A helical minibinder against phage FluMu protein gp41

The surface this binder covers on phage FluMu protein gp41, from Burkholderiales, is mostly helical. It offers a stretch of methionine, leucine and other nonpolar side chains, mixed with polar groups, several carboxylates and a few lysines.

The target sequence is: MPNFVGKFKKGMKIGKEVHMDYELREMTTEDMLEAEVEAPLSTPMNYKAAVAARQLVRVGSYEGPFTTGMVRKLHPVDFNELTMVGLDEVAKLGEDSSPSVETD

The starting binder, 85 residues long, is: SEQEREVRKTRRFAKKAIRLRRRIERAGGDQQIPLLILELMVDNLEFYVKQLKDSKEARKVRRRVKKLAKEVEELRREYERRRQQ

Co-folded model of the target and the binder:
């Protein structure tokens, strides 16, 4: 699966700069298991942050490392969009038959 | 408008979550990883519906997400009952 490229609305602060572009790779079982070690499943937002930090390949010109803390500091709109993108691809697994047409 | 775009995005994501729920139910509910993914999707959906401005369409999506969240909680309880047996 190709990586997902998107844009934050408020951006991620890395050092003194705020970056707007991000790139996510597909979630793996290892990401989920490693995130569980870091954050309990009873705290789903912290868990999602830990997973997303592992999926991030790049934000702007910065290519890592990404930490759960960096994701936790995102504006809530960006946090929810980033984590939704990661989950959307896993939810599509084995599912391709919807006839629905969506427009912006 | 941005509001209409956010409502459509939320509704689209909710539909995907509902399909996943149905898949889990058809498989007998013994789907640990898909259930976890579904629970995480509901958490995102609950955030999205809280952020929508009040409108007829926003209220429809909120009700749909609320119903889904309740159904997913029941799936979790069923999964836990089966694991304890």
């Amino acid at each position: 699966m190709p990586n997902f490229v998107g844009k934050f609305k408020k951006g991620m602060k890395i050092g003194k700069e705020v970056h707007m572009d991000y790139e996510l790779r597909e979630m793996t079982t290892e990401d989920m298991l490693e995130a569980e070690v870091e954050a309990p499943l009873s705290t789903p937002m912290n868990y999602k942050a830990a997973v997303a930090a592992r999926q991030l390949v790049r934000v702007g010109s910065y290519e890592g490392p990404f930490t759960t803390g960096m994701v936790r500091k995102l504006h809530p709109v960006d946090f929810n969009e980033l984590t939704m993108v990661g989950l959307d691809e896993v939810a599509k697994l084995g599912e391709d038959s919807s006839p629905s047409v969506e427009t912006d | 408008s941005e509001q209409e775009r956010e409502v459509r995005k939320t509704r689209r994501f909710a539909k995907k979550a509902i399909r996943l729920r149905r898949r889990i139910e058809r498989a007998g509910g013994d789907q640990q990883i898909p259930l976890l993914i579904l629970e995480l999707m509901v958490d995102n959906l609950e955030f999205y519906v809280k952020q929508l401005k009040d409108s007829k369409e926003a209220r429809k999506v909120r009700r749909r997400v609320k119903k889904l969240a309740k159904e997913v909680e029941e799936l979790r309880r069923e999964y836990e009952r089966r694991r304890q047996q």

The binder's second helix lays Leu36, Ile37, Leu40 and Met41 against target residues that include Met32, Tyr47 and Leu87. Its first helix faces the target's Glu81, Met84 and Asp88. All structures and binding outcomes here come from a predictive model, and none has been measured in an experiment. Each variant is built on the best design so far, called the reference, and is compared with it.

The first edit is L36F, in the second helix, where the leucine rests against the target's Met32, Leu41 and Tyr47. The variant is inferior by the score, so the starting design remains the reference. Phenylalanine keeps Leu41 and Tyr47 but loses Met32, and the salt bridge from binder Asp43 to target Lys48 disappears too. A flat ring may fit this spot less well than a branched chain.

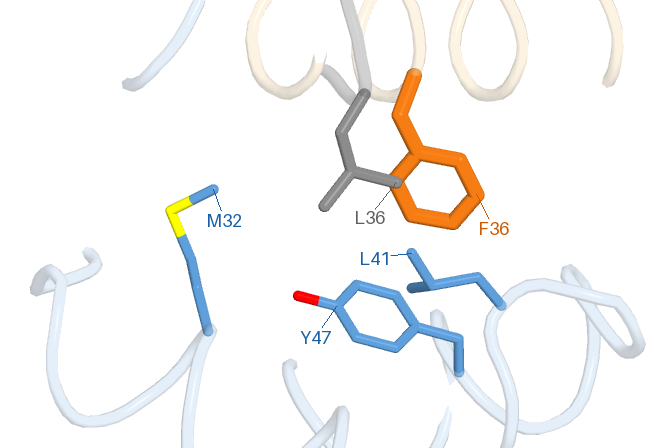
L36F beside target Met32, Leu41 and Tyr47, with the old side chain in gray, the new one in orange and the target's residues in blue. In every panel, a dashed line is a polar contact in that particular model; a bond that most other predictions lack is treated as absent in the text.

N44W replaces an asparagine in the second helix that hydrogen bonds to the target's Lys48, Thr83 and Asn80 backbone. This is computed to be strongly unfavorable and is dropped. The tryptophan cannot be placed with confidence, so there are no new contacts to read. Probably the indole is too large for the space, and it could hardly reproduce the amide's hydrogen bonds.

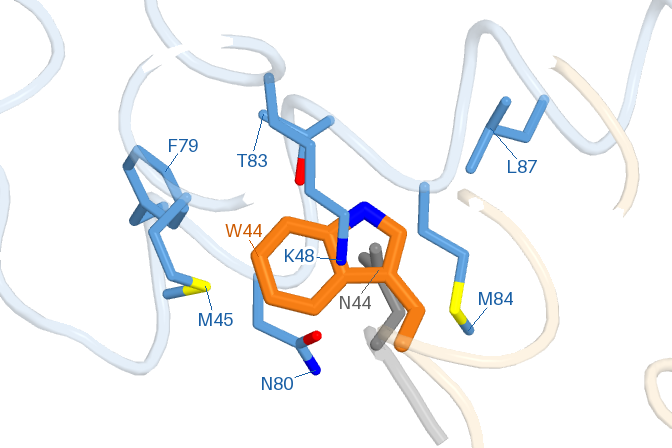
N44W with target Lys48, Asn80, Thr83 and Met84.

A turn further on, F47L changes a ring that lies on the target's Pro76 and Asn80. The score is essentially unmoved, and Phe47 stays. Leucine touches only Asn80, while other contacts come and go, including a new salt bridge from binder Arg23 to target Glu95. Either the proline contact is worth little or those shifts offset its loss.

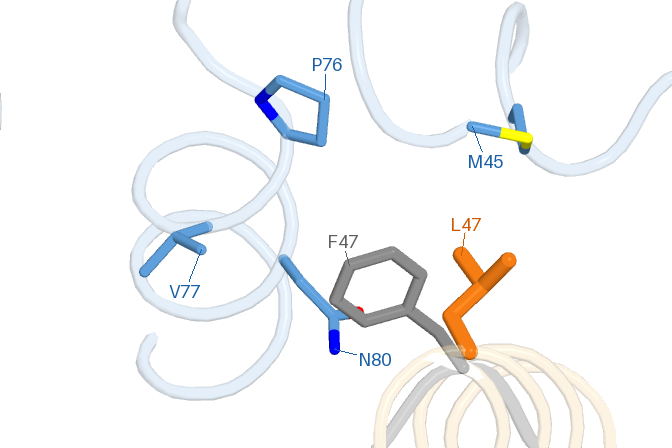
F47L with target Pro76, Val77 and Asn80.

E2K reverses a charge at the start of the first helix, where the glutamate pairs with the target's Lys9. Predicted binding is about the same, and the edit is not kept. The new lysine finds no lasting partner on the target. An ion pair at a helix end is likely to be well solvated, which could explain why it is so cheap to lose.

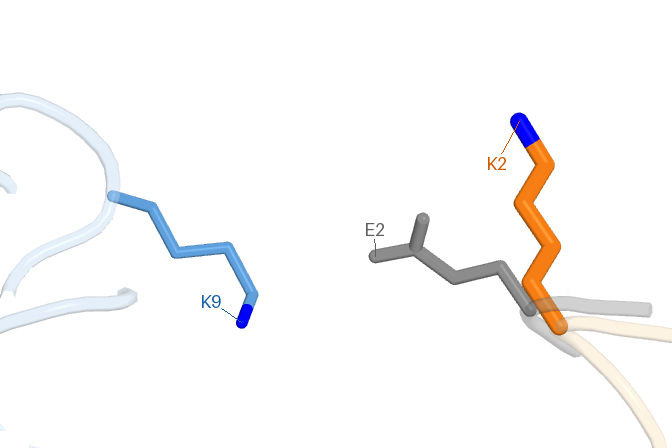
E2K with the target's Lys9.

F13W enlarges a ring in the first helix that sits on the target's Met84 and Asp88. The variant is expected to be a much stronger binder and becomes the reference. Tryptophan keeps both contacts and extends to target Val85, while binder Met41 now also meets target Met84. Fuller nonpolar coverage of this target helix is a plausible cause, although the neighbors' adjustments may matter as much as the size of the ring.

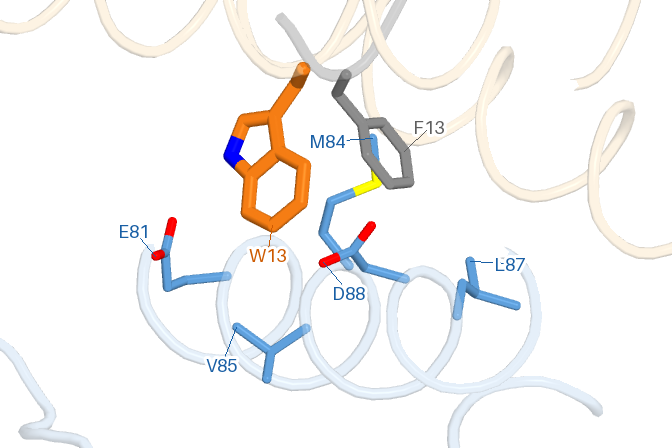
F13W with target Met84, Val85 and Asp88.

Back in the second helix, L40F alters a leucine nestled among the target's Pro44, Tyr47, Lys48 and Leu87. It is expected to hurt, and Leu40 is retained. The ring holds the other partners but gives up Pro44, and binder Leu36 comes away from target Leu41. The site seems sized for leucine, with extra bulk disturbing the packing next door.

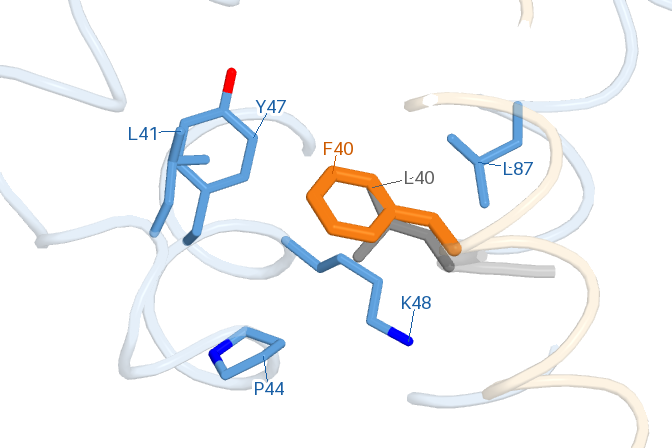
L40F among target Pro44, Tyr47, Lys48 and Leu87.

The adjacent edit, M41Y, replaces a methionine that contacts the target's Met84 and Leu87. By the score this variant is far inferior, and it is set aside. Tyrosine actually touches more, adding target Ala91 and Asp88, with a hydrogen bond to the latter. But binder Trp13 loses target Val85 and Asp88, which suggests that the rigid ring competes for a surface that flexible methionine can share.

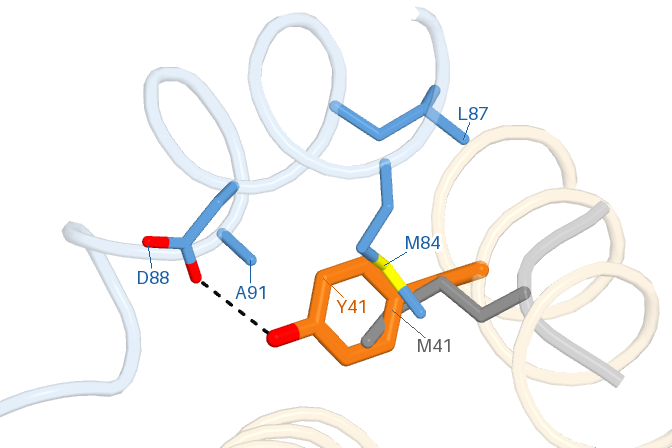
M41Y with target Met84, Leu87, Asp88 and Ala91.

Y48D and K53G come together. Binder Tyr48, in the second helix, hydrogen bonds to target Glu81 and leans on Met84, whereas binder Lys53 sits in a loop with no persistent target contact. The pair is computed to be unfavorable, and neither edit is kept. Aspartate trades the tyrosine's contacts for a hydrogen bond to target Asn80, and glycine does not engage the target. A carboxylate near Glu81, lost packing or a looser loop could each be responsible.

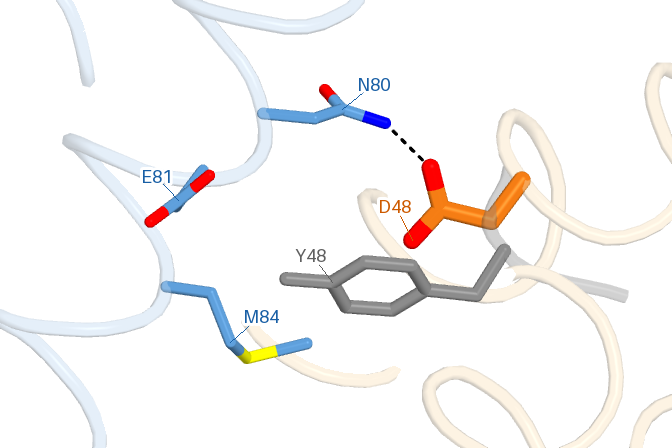
Y48D with target Asn80, Glu81 and Met84.

W13R puts a charge where the indole covers the target's Met84, Val85 and Asp88. A weaker binder is expected, so tryptophan stays. Arginine keeps Met84 and forms salt bridges with target Glu81 and Asp88, but no longer reaches Val85. Those ion pairs apparently do not make up for a nonpolar side chain over this patch.

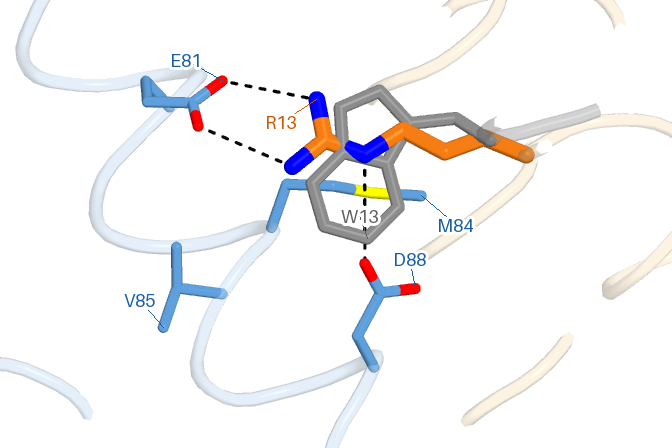
W13R with target Glu81, Met84, Val85 and Asp88.

K9Y changes the binder's Lys9, in the first helix, which pairs with target Glu81 but also lies near the target's own Lys9. The result is level with the reference, which stands. Tyrosine lies against Glu81 and hydrogen bonds to it, while binder Glu6 loses its bridge to target Lys9. Relief of the repulsion and loss of the ion pairs may roughly cancel.

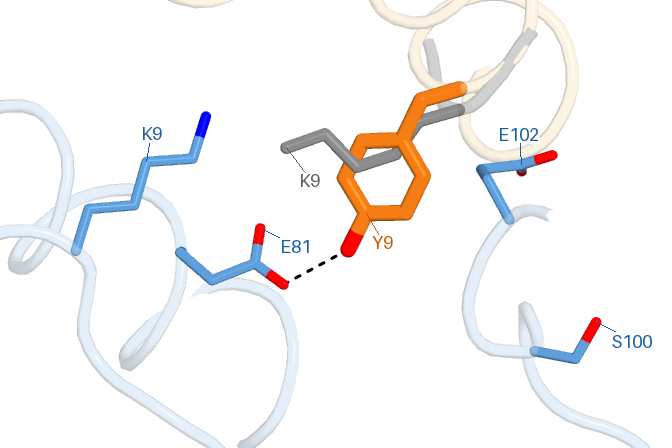
K9Y with the target's Lys9 and Glu81.

F47M replaces a ring that, in the present reference, touches the target's Pro76, Val77 and Asn80. The edit is computed to be neutral and is not adopted. Methionine keeps Asn80 and exchanges the other two for target Met45. Taken with the leucine variant, this suggests a tolerant position where several nonpolar shapes will do.

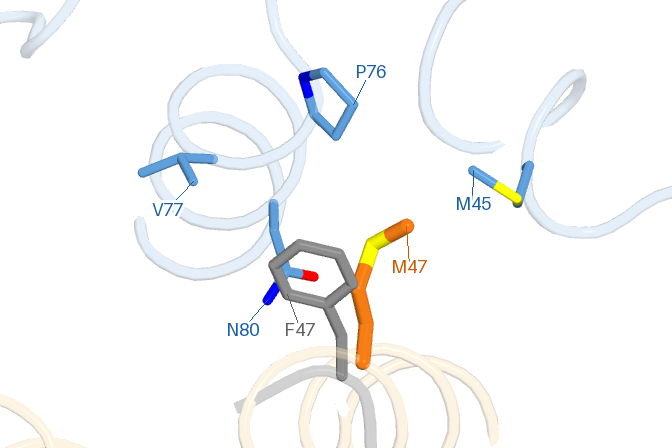
F47M with target Met45, Pro76, Val77 and Asn80.

The next variant combines K9Q, at the lysine paired with target Glu81, and D43E, at an aspartate in the second helix that only grazes target Pro44 and Lys48. Together they make no appreciable difference to the score, and the reference is unchanged. The longer glutamate reaches Pro44 and bridges to Lys48, while glutamine makes no stable contact. A gain may balance a loss, or both may be small.

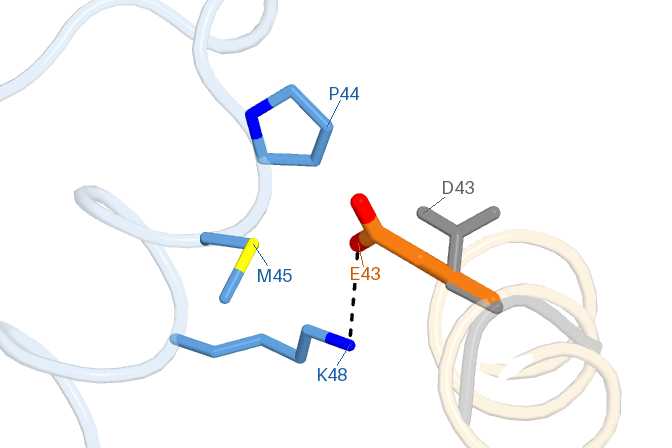
D43E with target Pro44, Met45 and Lys48.

K16R keeps the charge of a lysine in the first helix that pairs with target Asp88, close to target Lys92. It is expected to help, and this variant, which also carries Trp13, is the new reference. Arginine bridges to both Asp88 and Glu95 of the target and lies along Ala91 and Lys92, and binder Arg19 settles against Glu95. The longer reach and broad guanidinium group probably let it serve both carboxylates, despite the positive charge still nearby.

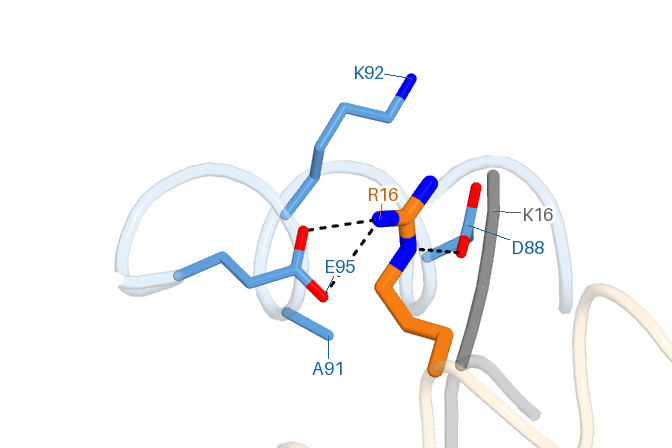
K16R with target Asp88, Ala91, Lys92 and Glu95.

R19V and N44D alter one residue in each of the two helices. Binder Arg19 pairs with target Glu95, and binder Asn44 hydrogen bonds to the target's Lys48, Thr83 and Asn80 backbone. The combination is expected to be a much weaker binder and is discarded. Valine scarcely reaches Glu95, and binder Arg23 loses its hydrogen bond to the backbone of target Ala91. Aspartate bridges to Lys48 and keeps Thr83, but its backbone partner shifts from Asn80 to Met84. This variant alone cannot divide the cost between the edits.

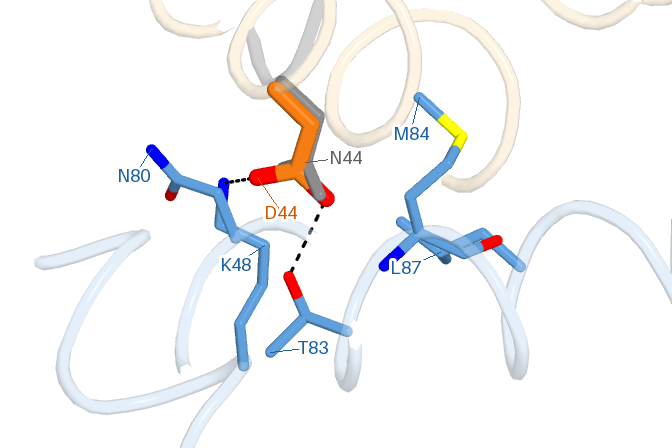
N44D with target Lys48, Asn80, Thr83 and Met84.

I37L moves the branch point of a side chain in the second helix that rests on target Leu87 and Val90. The change is computed to be unfavorable, so isoleucine remains. Leucine keeps both contacts and adds target Ala91, but binder Arg23 loses its bond to that residue's backbone and binder Arg19 lies less closely on target Glu95. The new shape may nudge the first helix's arginines out of position.

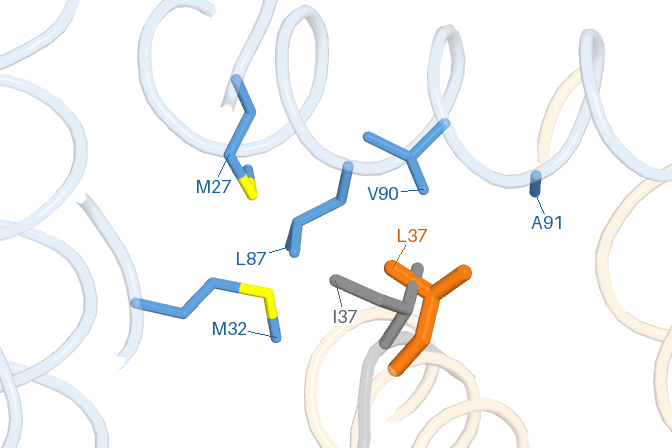
I37L with target Leu87, Val90 and Ala91.

R16A and L36A shorten the arginine that spans target Asp88 and Glu95 and the leucine that touches target Leu41 and Tyr47. The score puts this variant far below the reference, and it goes no further. Ala16 only brushes Asp88, Ala36 keeps just Leu41, and binder Ile33 leaves target Met32. Lost salt bridges and lost packing could both contribute, in unknown shares.

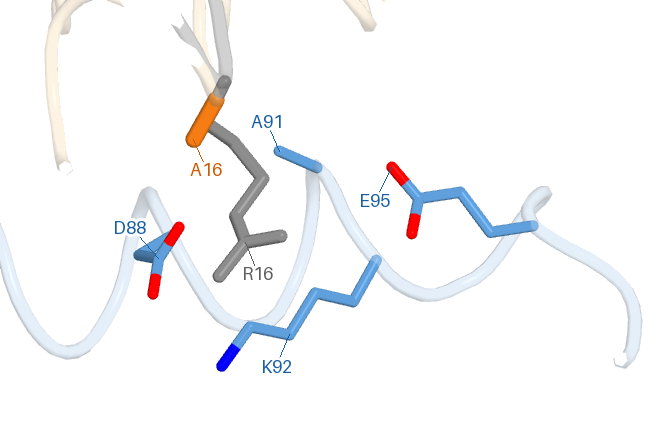
R16A with target Asp88, Ala91, Lys92 and Glu95.

N44D is now made alone, at the amide bonded to the target's Lys48, Thr83 and Asn80 backbone. It is expected to hurt, and Asn44 stays. Aspartate again gains a salt bridge to Lys48 and loses the Asn80 bond. The likely reason is that an amide can donate a hydrogen bond to a backbone carbonyl, whereas a carboxylate cannot and is costlier to bury. The penalty is smaller than it is with R19V included, which implies that binder Arg19 contributes too.

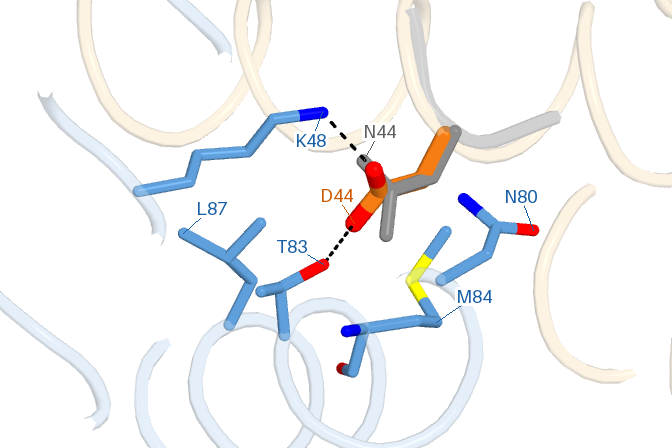
N44D amid target Lys48, Asn80, Thr83, Met84 and Leu87.

W13L and Y48S replace two aromatics. In this reference the tryptophan covers target Met84 and Asp88, and the tyrosine lies on target Asn80 and bonds to the backbone of Asn80 and Glu81. The variant is superior by the score and becomes the reference. Leucine keeps both of the tryptophan's partners, and serine hydrogen bonds to Asn80. Binder Arg12 gains a bridge to target Asp88, binder Leu40 regains target Pro44, and the backbone of binder Asn44 bonds to target Asn80. Smaller side chains may let both helices seat better, but neither edit can be credited separately.

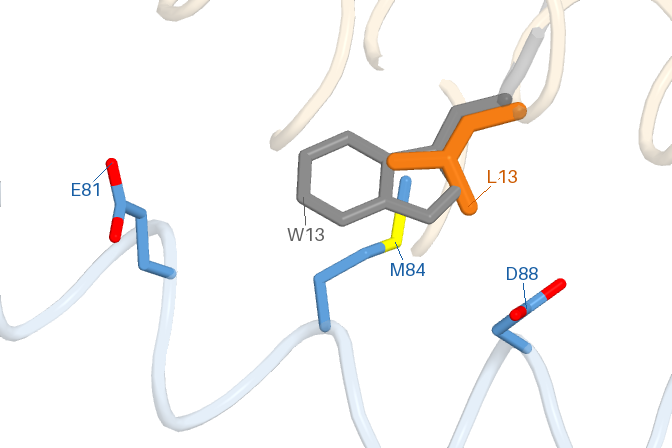
W13L with target Glu81, Met84 and Asp88.

That variant is the best of the series. It differs from the start by F13L, K16R and Y48S, is expected to be a much stronger binder, and has a confidently predicted interface.

Its sequence is: SEQEREVRKTRRLAKRAIRLRRRIERAGGDQQIPLLILELMVDNLEFSVKQLKDSKEARKVRRRVKKLAKEVEELRREYERRRQQ

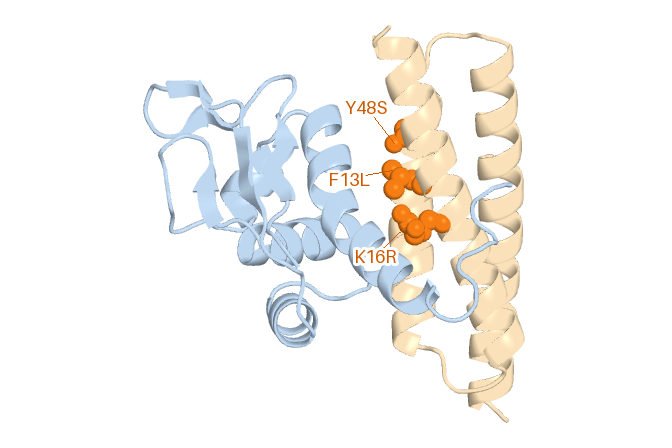
The whole final complex, with the target in pale blue, the binder in pale orange and the side chains that differ from the start as orange spheres.

Against this target, the predictions favor a closely fitted aliphatic core on the binder's second helix. Leu36, Ile37, Leu40 and Met41 cover the surface around the target's Tyr47, Met84, Leu87 and Val90. The aromatic replacements at 36, 40 and 41 are all unfavorable, as is even leucine at 37. Beside this core, binder position 44 is best served by asparagine, a small neutral group that both donates and accepts hydrogen bonds, and tryptophan and aspartate are to be avoided there.

On the first helix, the predictions favor a nonpolar residue at 13 over target Met84, either tryptophan or, in company with serine at 48, leucine. Arginine is disfavored at 13 but suits 16 and 19, where the binder meets the target's Asp88 and Glu95. Aspartate at binder position 48 deserves caution, though it appears only alongside a loop edit. Positions 2, 9, 43 and 47 of the binder tolerate the replacements tried. An added contact or salt bridge is no guarantee of better predicted binding, so each is best weighed against what the neighboring residues lose.